The target is the head-to-tail stopper from Corynebacterium.

Target sequence: MSLSPFVQYPVQRIRRFKDGTDSLGNDRFTETTETVYVAGWGAPPGDEPKLAGHDRRTVRVEMYAPVGSFQHKDAVVLPGSAERLEVLGEPGNYEHNPFGWSPGLAVVNLGGIE

Starting minibinder sequence: SNAEYAKYKRIFSNILSFALVNAKRAIKAAKKAGDKKALAKATSDLKIYLKAMKQFEEKVIEYARNQ

Predicted starting complex, target first:
Amino acid sequence: MSLSPFVQYPVQRIRRFKDGTDSLGNDRFTETTETVYVAGWGAPPGDEPKLAGHDRRTVRVEMYAPVGSFQHKDAVVLPGSAERLEVLGEPGNYEHNPFGWSPGLAVVNLGGIE
Amino acid sequence: SNAEYAKYKRIFSNILSFALVNAKRAIKAAKKAGDKKALAKATSDLKIYLKAMKQFEEKVIEYARNQ
């Protein structure tokens, strides 16, 4: 049973893509900003820092969002803040799990841009 | 493993908690607005939530029995 109807909180997703090269042969990138509706977010649990991604960066926020709506290196701006957070590593896809339950939502780990 | 099980249980419990918050918010907004179509949809979505909650609880019990 999918929980996809329960995504009512808007966040900004900022995504870069290559759109050419400059006169020196360097890649040129354009940013797009889109409003994406998510289920919610909160602090990571526990009394120890949560680390994510290949570089083991500190997770500041766990965000619950539709599967496929965010990817590694996306930036996220949450309501009420101007700070750009970064998606750390691939979002946690729990569609293959010991419960055999598919909620249609993923865990997106967010940290500060370094 | 027990650590993997605990991780999945926590993640899915959080998902259900956010879904409940979203479901309650939608019902409250529909009632405040007097919007009968929105209320009907929010009520139907709450039924989806209740079914998902029941399925999750059953799967947690099933998993524990098989350990």

All structures and effects on binding described here are computed predictions, not measurements.

## Candidate 1

Q: The starting binder is the baseline. Determine whether a candidate with threonine in place of Phe12, isoleucine in place of Phe18 and leucine in place of Phe56 retains, exceeds or falls short of its predicted binding.

A: It falls short, and cannot be placed reliably on the target. In the baseline, binder Phe12 sits among target Tyr94, Asn97, Phe99, Trp101 and Pro103. Binder Phe18 covers target Ala39, Gly40, Trp41 and Tyr64, while binder Phe56 meets target Trp101. Removing these rings probably costs hydrophobic packing, though no single edit can be blamed.

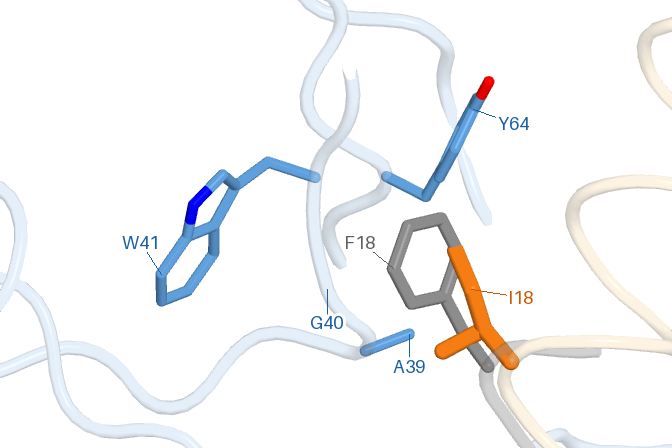
Isoleucine (orange) in place of binder Phe18 (gray), with target Ala39, Gly40, Trp41 and Tyr64 (blue). Each close-up shows one of several predicted models, with close polar atoms joined by dashes; the text goes by what most predictions agree on, which may be fewer bonds.

## Candidate 2

Q: True or false: methionine in place of binder Tyr8, with arginine in place of both Ala26 and Ala52, is predicted to favor binding.

A: True, and this becomes the baseline. Binder Met8 keeps tyrosine's packing against target Tyr94, Asn97, Pro98 and Phe99, without the hydrogen bond to the His96 backbone. Binder Arg26 rests on target Gln8, which alanine hardly reaches, and position 52 trades target Met1 for Trp101. The arginines' longer reach may help, but the edits are not tested separately.

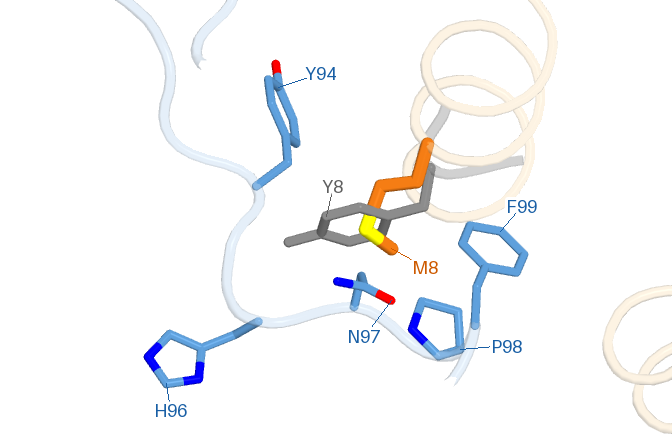
Methionine in place of binder Tyr8, with target Tyr94 and His96 through Phe99.

## Candidate 3

Q: Would glutamine in place of binder Arg25 help or hurt the modelled interaction?

A: It helps, and joins the baseline. The arginine only grazes target Tyr9, and the neutral glutamine only grazes target Gln8 and Tyr9, so direct contacts explain little. The benefit may be indirect: binder Asn22 leaves target Tyr9, packs against target Phe6 and gains a hydrogen bond to target Gln8.

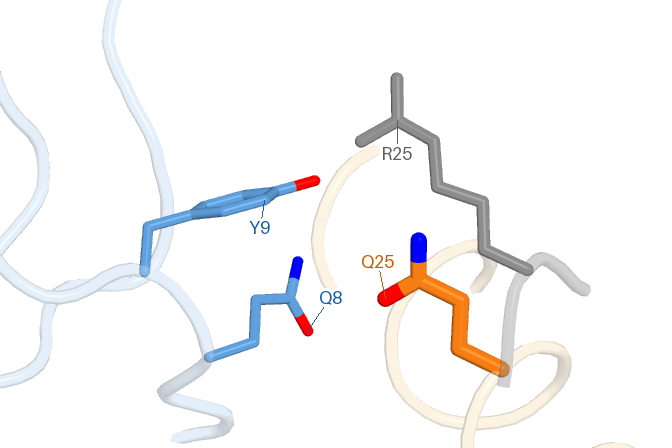
Glutamine in place of binder Arg25, with target Gln8 and Tyr9.

## Candidate 4

Q: Determine whether the binder with methionine in place of Phe18 retains, exceeds or falls short of the baseline's predicted binding.

A: It exceeds it, and the edit is carried forward. Methionine keeps contact with target Phe6, Gly40 and Tyr64 while giving up Ala39 and Trp41. Binder Asp45 and Tyr49 gain hydrogen bonds to target Ser4, suggesting that a flexible side chain on the first helix lets the second settle better.

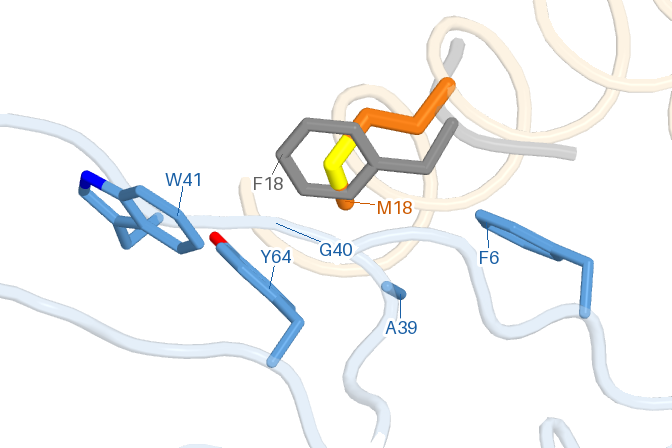
Methionine in place of binder Phe18, with target Phe6, Ala39, Gly40, Trp41 and Tyr64.

## Candidate 5

Q: True or false: isoleucine in place of binder Asn22 is expected to favor binding.

A: False; predicted binding weakens, so asparagine stays. Isoleucine still lies against target Phe6 and Gln8 and adds Tyr9, but cannot make the amide's hydrogen bond to Gln8. The bonds to target Ser4 also disappear, and new ones from binder Arg26 to target Val7 and Gln8 apparently do not compensate.

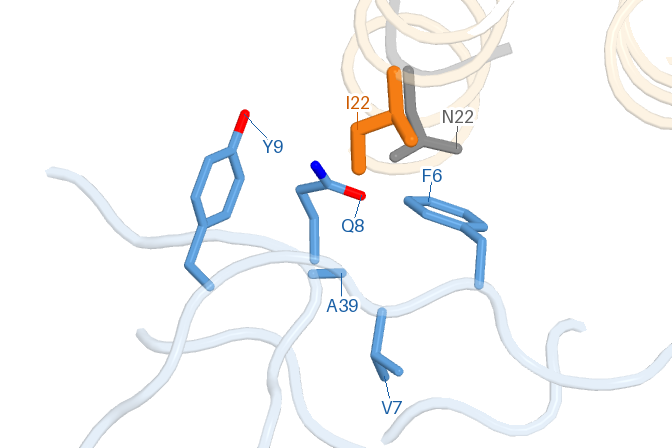
Isoleucine in place of binder Asn22, with target Phe6 through Tyr9 and Ala39.

## Candidate 6

Q: Would valine in place of binder Met18 help or hurt the predicted interaction?

A: It hurts greatly. Valine touches target Ala39 instead of spanning Phe6, Gly40 and Tyr64. A short side chain that branches near the backbone seems to lack the reach shared by methionine and phenylalanine. The baseline keeps methionine.

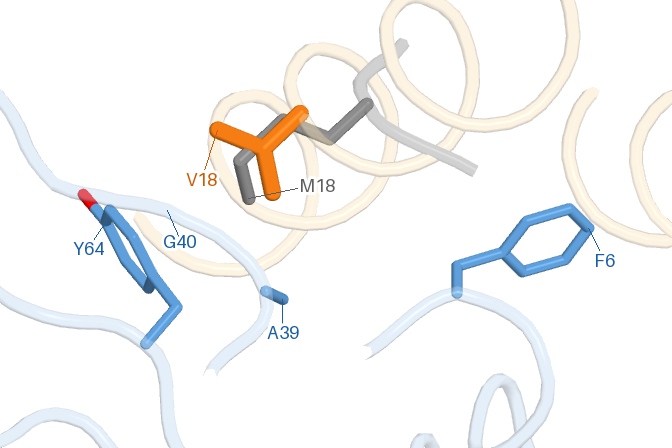
Valine in place of binder Met18, with target Phe6, Ala39, Gly40 and Tyr64.

## Candidate 7

Q: With glutamine in place of Ile48, does the binder retain, exceed or fall short of the baseline's computed binding?

A: It falls short and is set aside. Isoleucine, on the second helix, leans on target Ser4, whereas glutamine meets target Leu3. Binder Asp45 and Tyr49 lose their hydrogen bonds to that serine, so isoleucine may help hold the target's N-terminal loop in position.

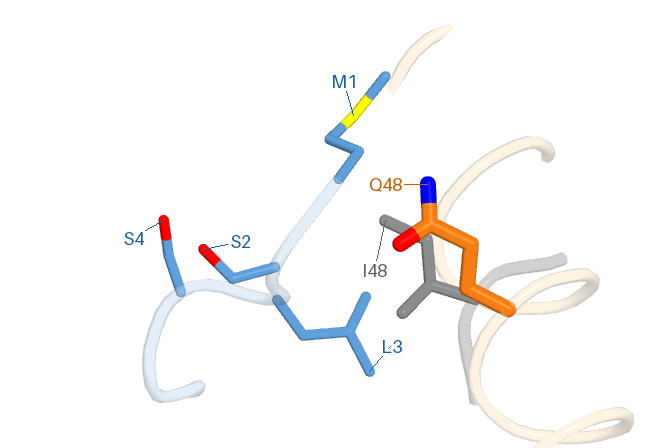
Glutamine in place of binder Ile48, with target Met1 through Ser4.

## Candidate 8

Q: True or false: relative to the baseline, valine in place of binder Ala19 is predicted to favor binding.

A: False; it is predicted to disfavor binding strongly, and alanine stays. Both side chains contact target Phe6, but with valine, binder Tyr5, Phe12 and Leu16 lose target Pro98, Phe99 and Trp101, respectively. Although other contacts form, the extra bulk probably shifts the first helix against this loop.

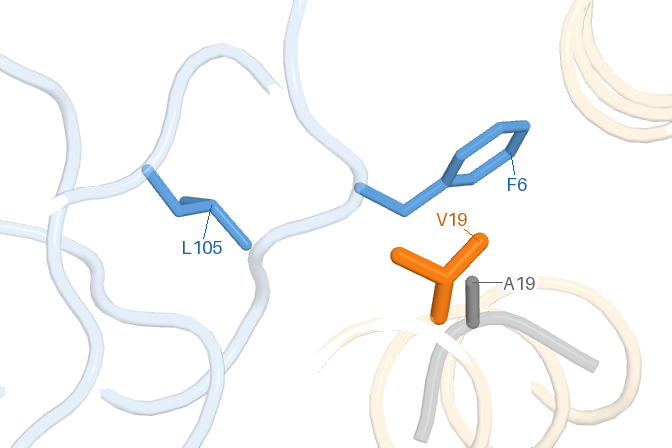
Valine in place of binder Ala19, with target Phe6 and Leu105.

## Candidate 9

Q: Would threonine in place of binder Asp45, with isoleucine in place of both Tyr49 and Arg52, help or hurt the modelled interaction?

A: The combination hurts badly and is dropped. In the baseline, binder Asp45 hydrogen-bonds to target Ser4, binder Tyr49 to that serine's backbone, and binder Arg52 to target Ser2 and Trp101. Their replacements offer only packing, against target Pro5, Phe6 and Trp101. The lost polar anchoring is a likely cause, though each edit's share is unknown.

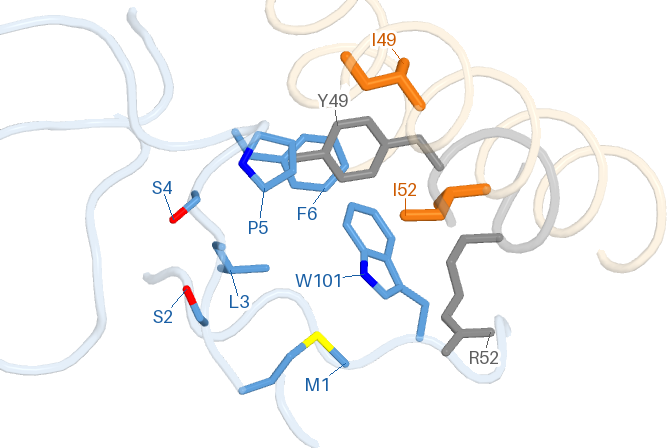
Isoleucine in place of binder Tyr49 and Arg52, with target Met1 through Phe6 and Trp101.

## Candidate 10

Q: Determine whether the binder with asparagine in place of Phe12 retains, exceeds or falls short of the baseline's expected binding.

A: It falls far short, so phenylalanine stays. Of the target pocket formed by Tyr94, Asn97, Phe99, Trp101 and Pro103, asparagine reaches only Phe99. A small polar amide is presumably a poor substitute for a ring in such aromatic surroundings.

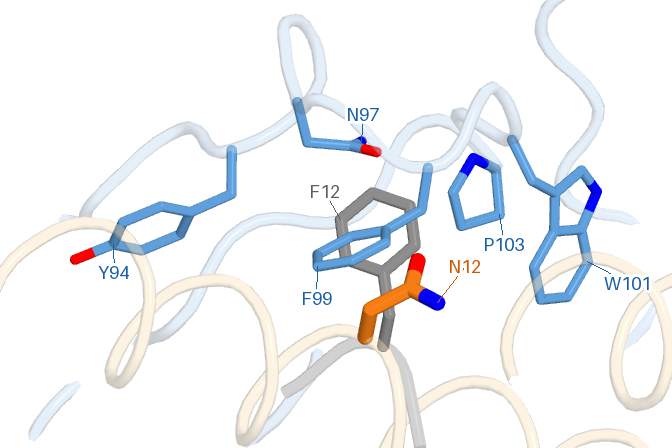
Asparagine in place of binder Phe12, with target Tyr94, Asn97, Phe99, Trp101 and Pro103.

## Candidate 11

Q: True or false: giving the binder phenylalanine in place of Asn14, leucine in place of Ala19 and isoleucine in place of Phe56 is predicted to favor binding.

A: False; predicted binding is far worse, with no dependable model of the complex. The edits remove binder Asn14's hydrogen bond to target Tyr64 and the ring that position 56 now rests on target Phe99. Leucine may also crowd target Phe6, as valine seems to, but these effects cannot be separated. The baseline stands.

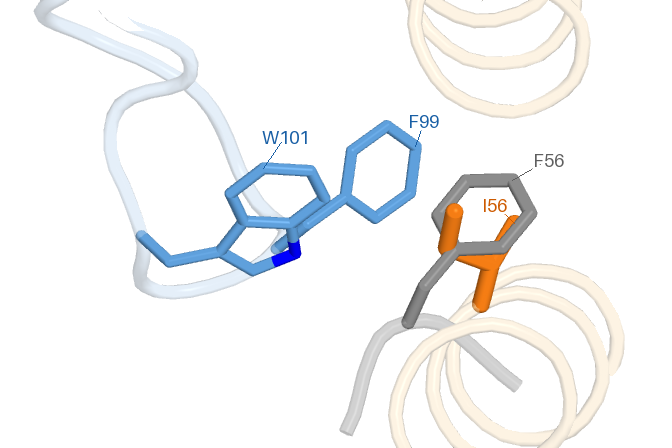
Isoleucine in place of binder Phe56, with target Phe99 and Trp101.

## Candidate 12

Q: Would serine in place of Phe12, leucine in place of Ala19 and isoleucine in place of Phe56 help or hurt the binder's computed interaction?

A: They hurt severely, and none is kept. The binder's placement is too uncertain to read new contacts. Plausibly, serine leaves the pocket by target Trp101 unfilled while leucine overfills the space by target Phe6. Keeping binder Asn14 does not rescue this combination.

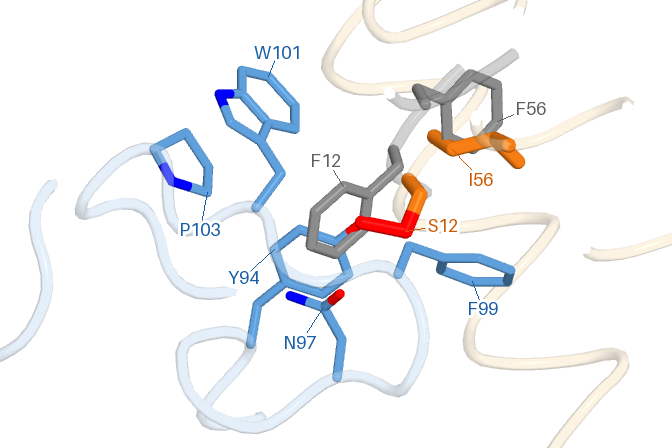
Serine in place of binder Phe12 and isoleucine in place of Phe56, with target Tyr94, Phe99 and Trp101.

## Candidate 13

Q: With alanine in place of Ile15, does the binder retain, exceed or fall short of the baseline's predicted binding?

A: It falls short by a wide margin, and isoleucine stays. Isoleucine presses against Tyr64 and Leu105 on the target's strands, whereas alanine merely brushes them and target Phe6. Trimming the side chain to a methyl group probably leaves a gap in the hydrophobic center of the interface.

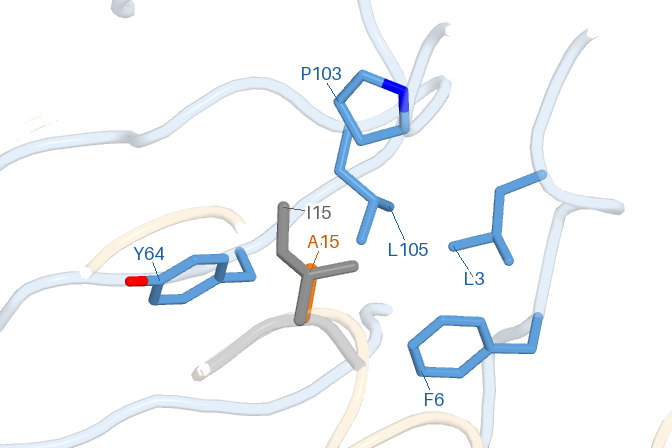
Alanine in place of binder Ile15, with target Leu3, Phe6, Tyr64, Pro103 and Leu105.

## Candidate 14

Q: True or false: valine in place of binder Phe12 is expected to favor binding.

A: False; modelled binding drops sharply, and the baseline holds. Valine keeps target Asn97 and Phe99 but misses Tyr94, Trp101 and Pro103. Since both valine and asparagine fare poorly, being nonpolar appears insufficient here: the pocket seems to need the ring's size and shape.

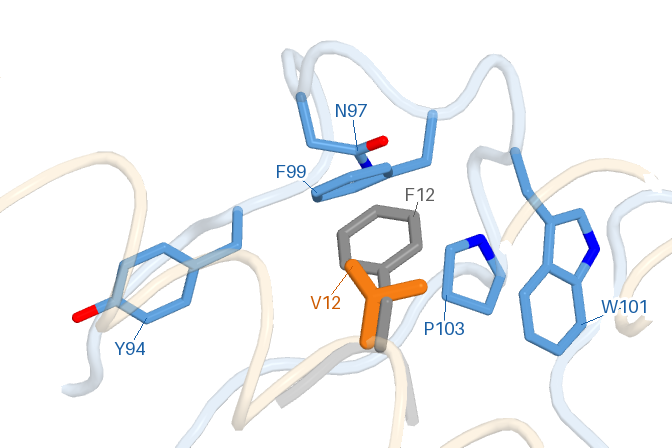
Valine in place of binder Phe12, with target Tyr94, Asn97, Phe99, Trp101 and Pro103.

## Candidate 15

Q: Would leucine in place of both binder Arg10 and Phe12, with phenylalanine in place of Tyr49, help or hurt the predicted interaction?

A: They hurt greatly, yielding no trustworthy bound arrangement, and are dropped. Binder Arg10 lies against target Pro45 and forms a salt bridge with target Glu62, despite the like charge of target Lys50 nearby. Leucine cannot form that bridge. The binder also loses the ring at 12 and the hydroxyl at 49, so any of these changes may contribute.

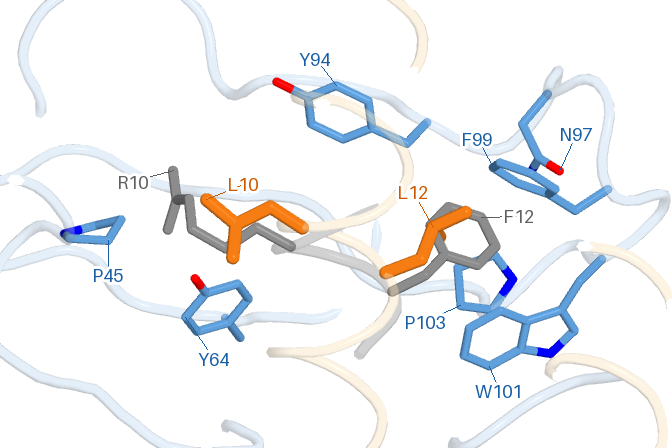
Leucine in place of binder Arg10 and Phe12, with target Pro45, Tyr64, Tyr94, Phe99 and Trp101.

## Candidate 16

Q: Determine whether the binder with arginine in place of Lys9 retains, exceeds or falls short of the baseline's predicted binding.

A: It roughly retains it, and the baseline is unchanged. Both side chains are long and positively charged, and both only skim target Phe99, which probably explains why the edit matters so little.

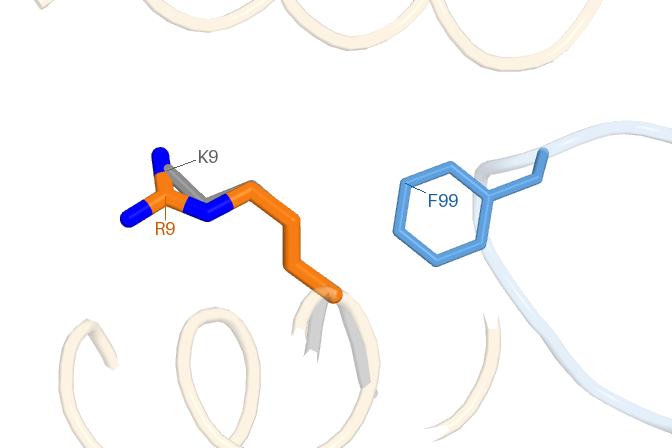
Arginine in place of binder Lys9, with target Phe99.

## What the predictions favor

Candidate 4 is the best overall, with predicted binding far better than the start's. It carries Met8, Met18, Gln25, Arg26 and Arg52.

Final sequence: SNAEYAKMKRIFSNILSMALVNAKQRIKAAKKAGDKKALAKATSDLKIYLKRMKQFEEKVIEYARNQ

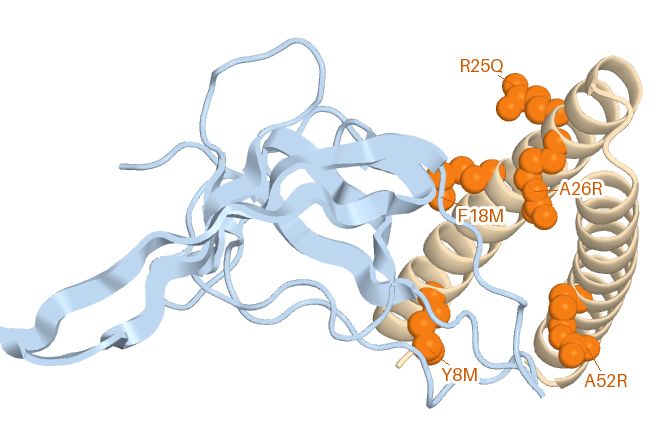
The final complex, with the target pale blue, the binder pale orange and side chains that differ from the start as orange spheres.

The predictions favor a binder whose first helix supplies closely fitted hydrophobic packing: phenylalanine at 12 for the target's aromatic loop, isoleucine at 15 against target Tyr64 and Leu105, flexible methionine at 18, and small alanine at 19 beside target Phe6.

Around this core, they favor an amide at binder position 22 bonded to target Gln8, glutamine over arginine at 25, and isoleucine over glutamine at 48. Binder Arg10, Asn14, Asp45, Tyr49 and Arg52 supply polar links that also appear useful, though that evidence comes from combined edits. The changes to avoid are shrinking binder positions 12 or 15, putting a short branched residue at 18, adding bulk at 19, and trading the surrounding hydrogen bonds for packing alone.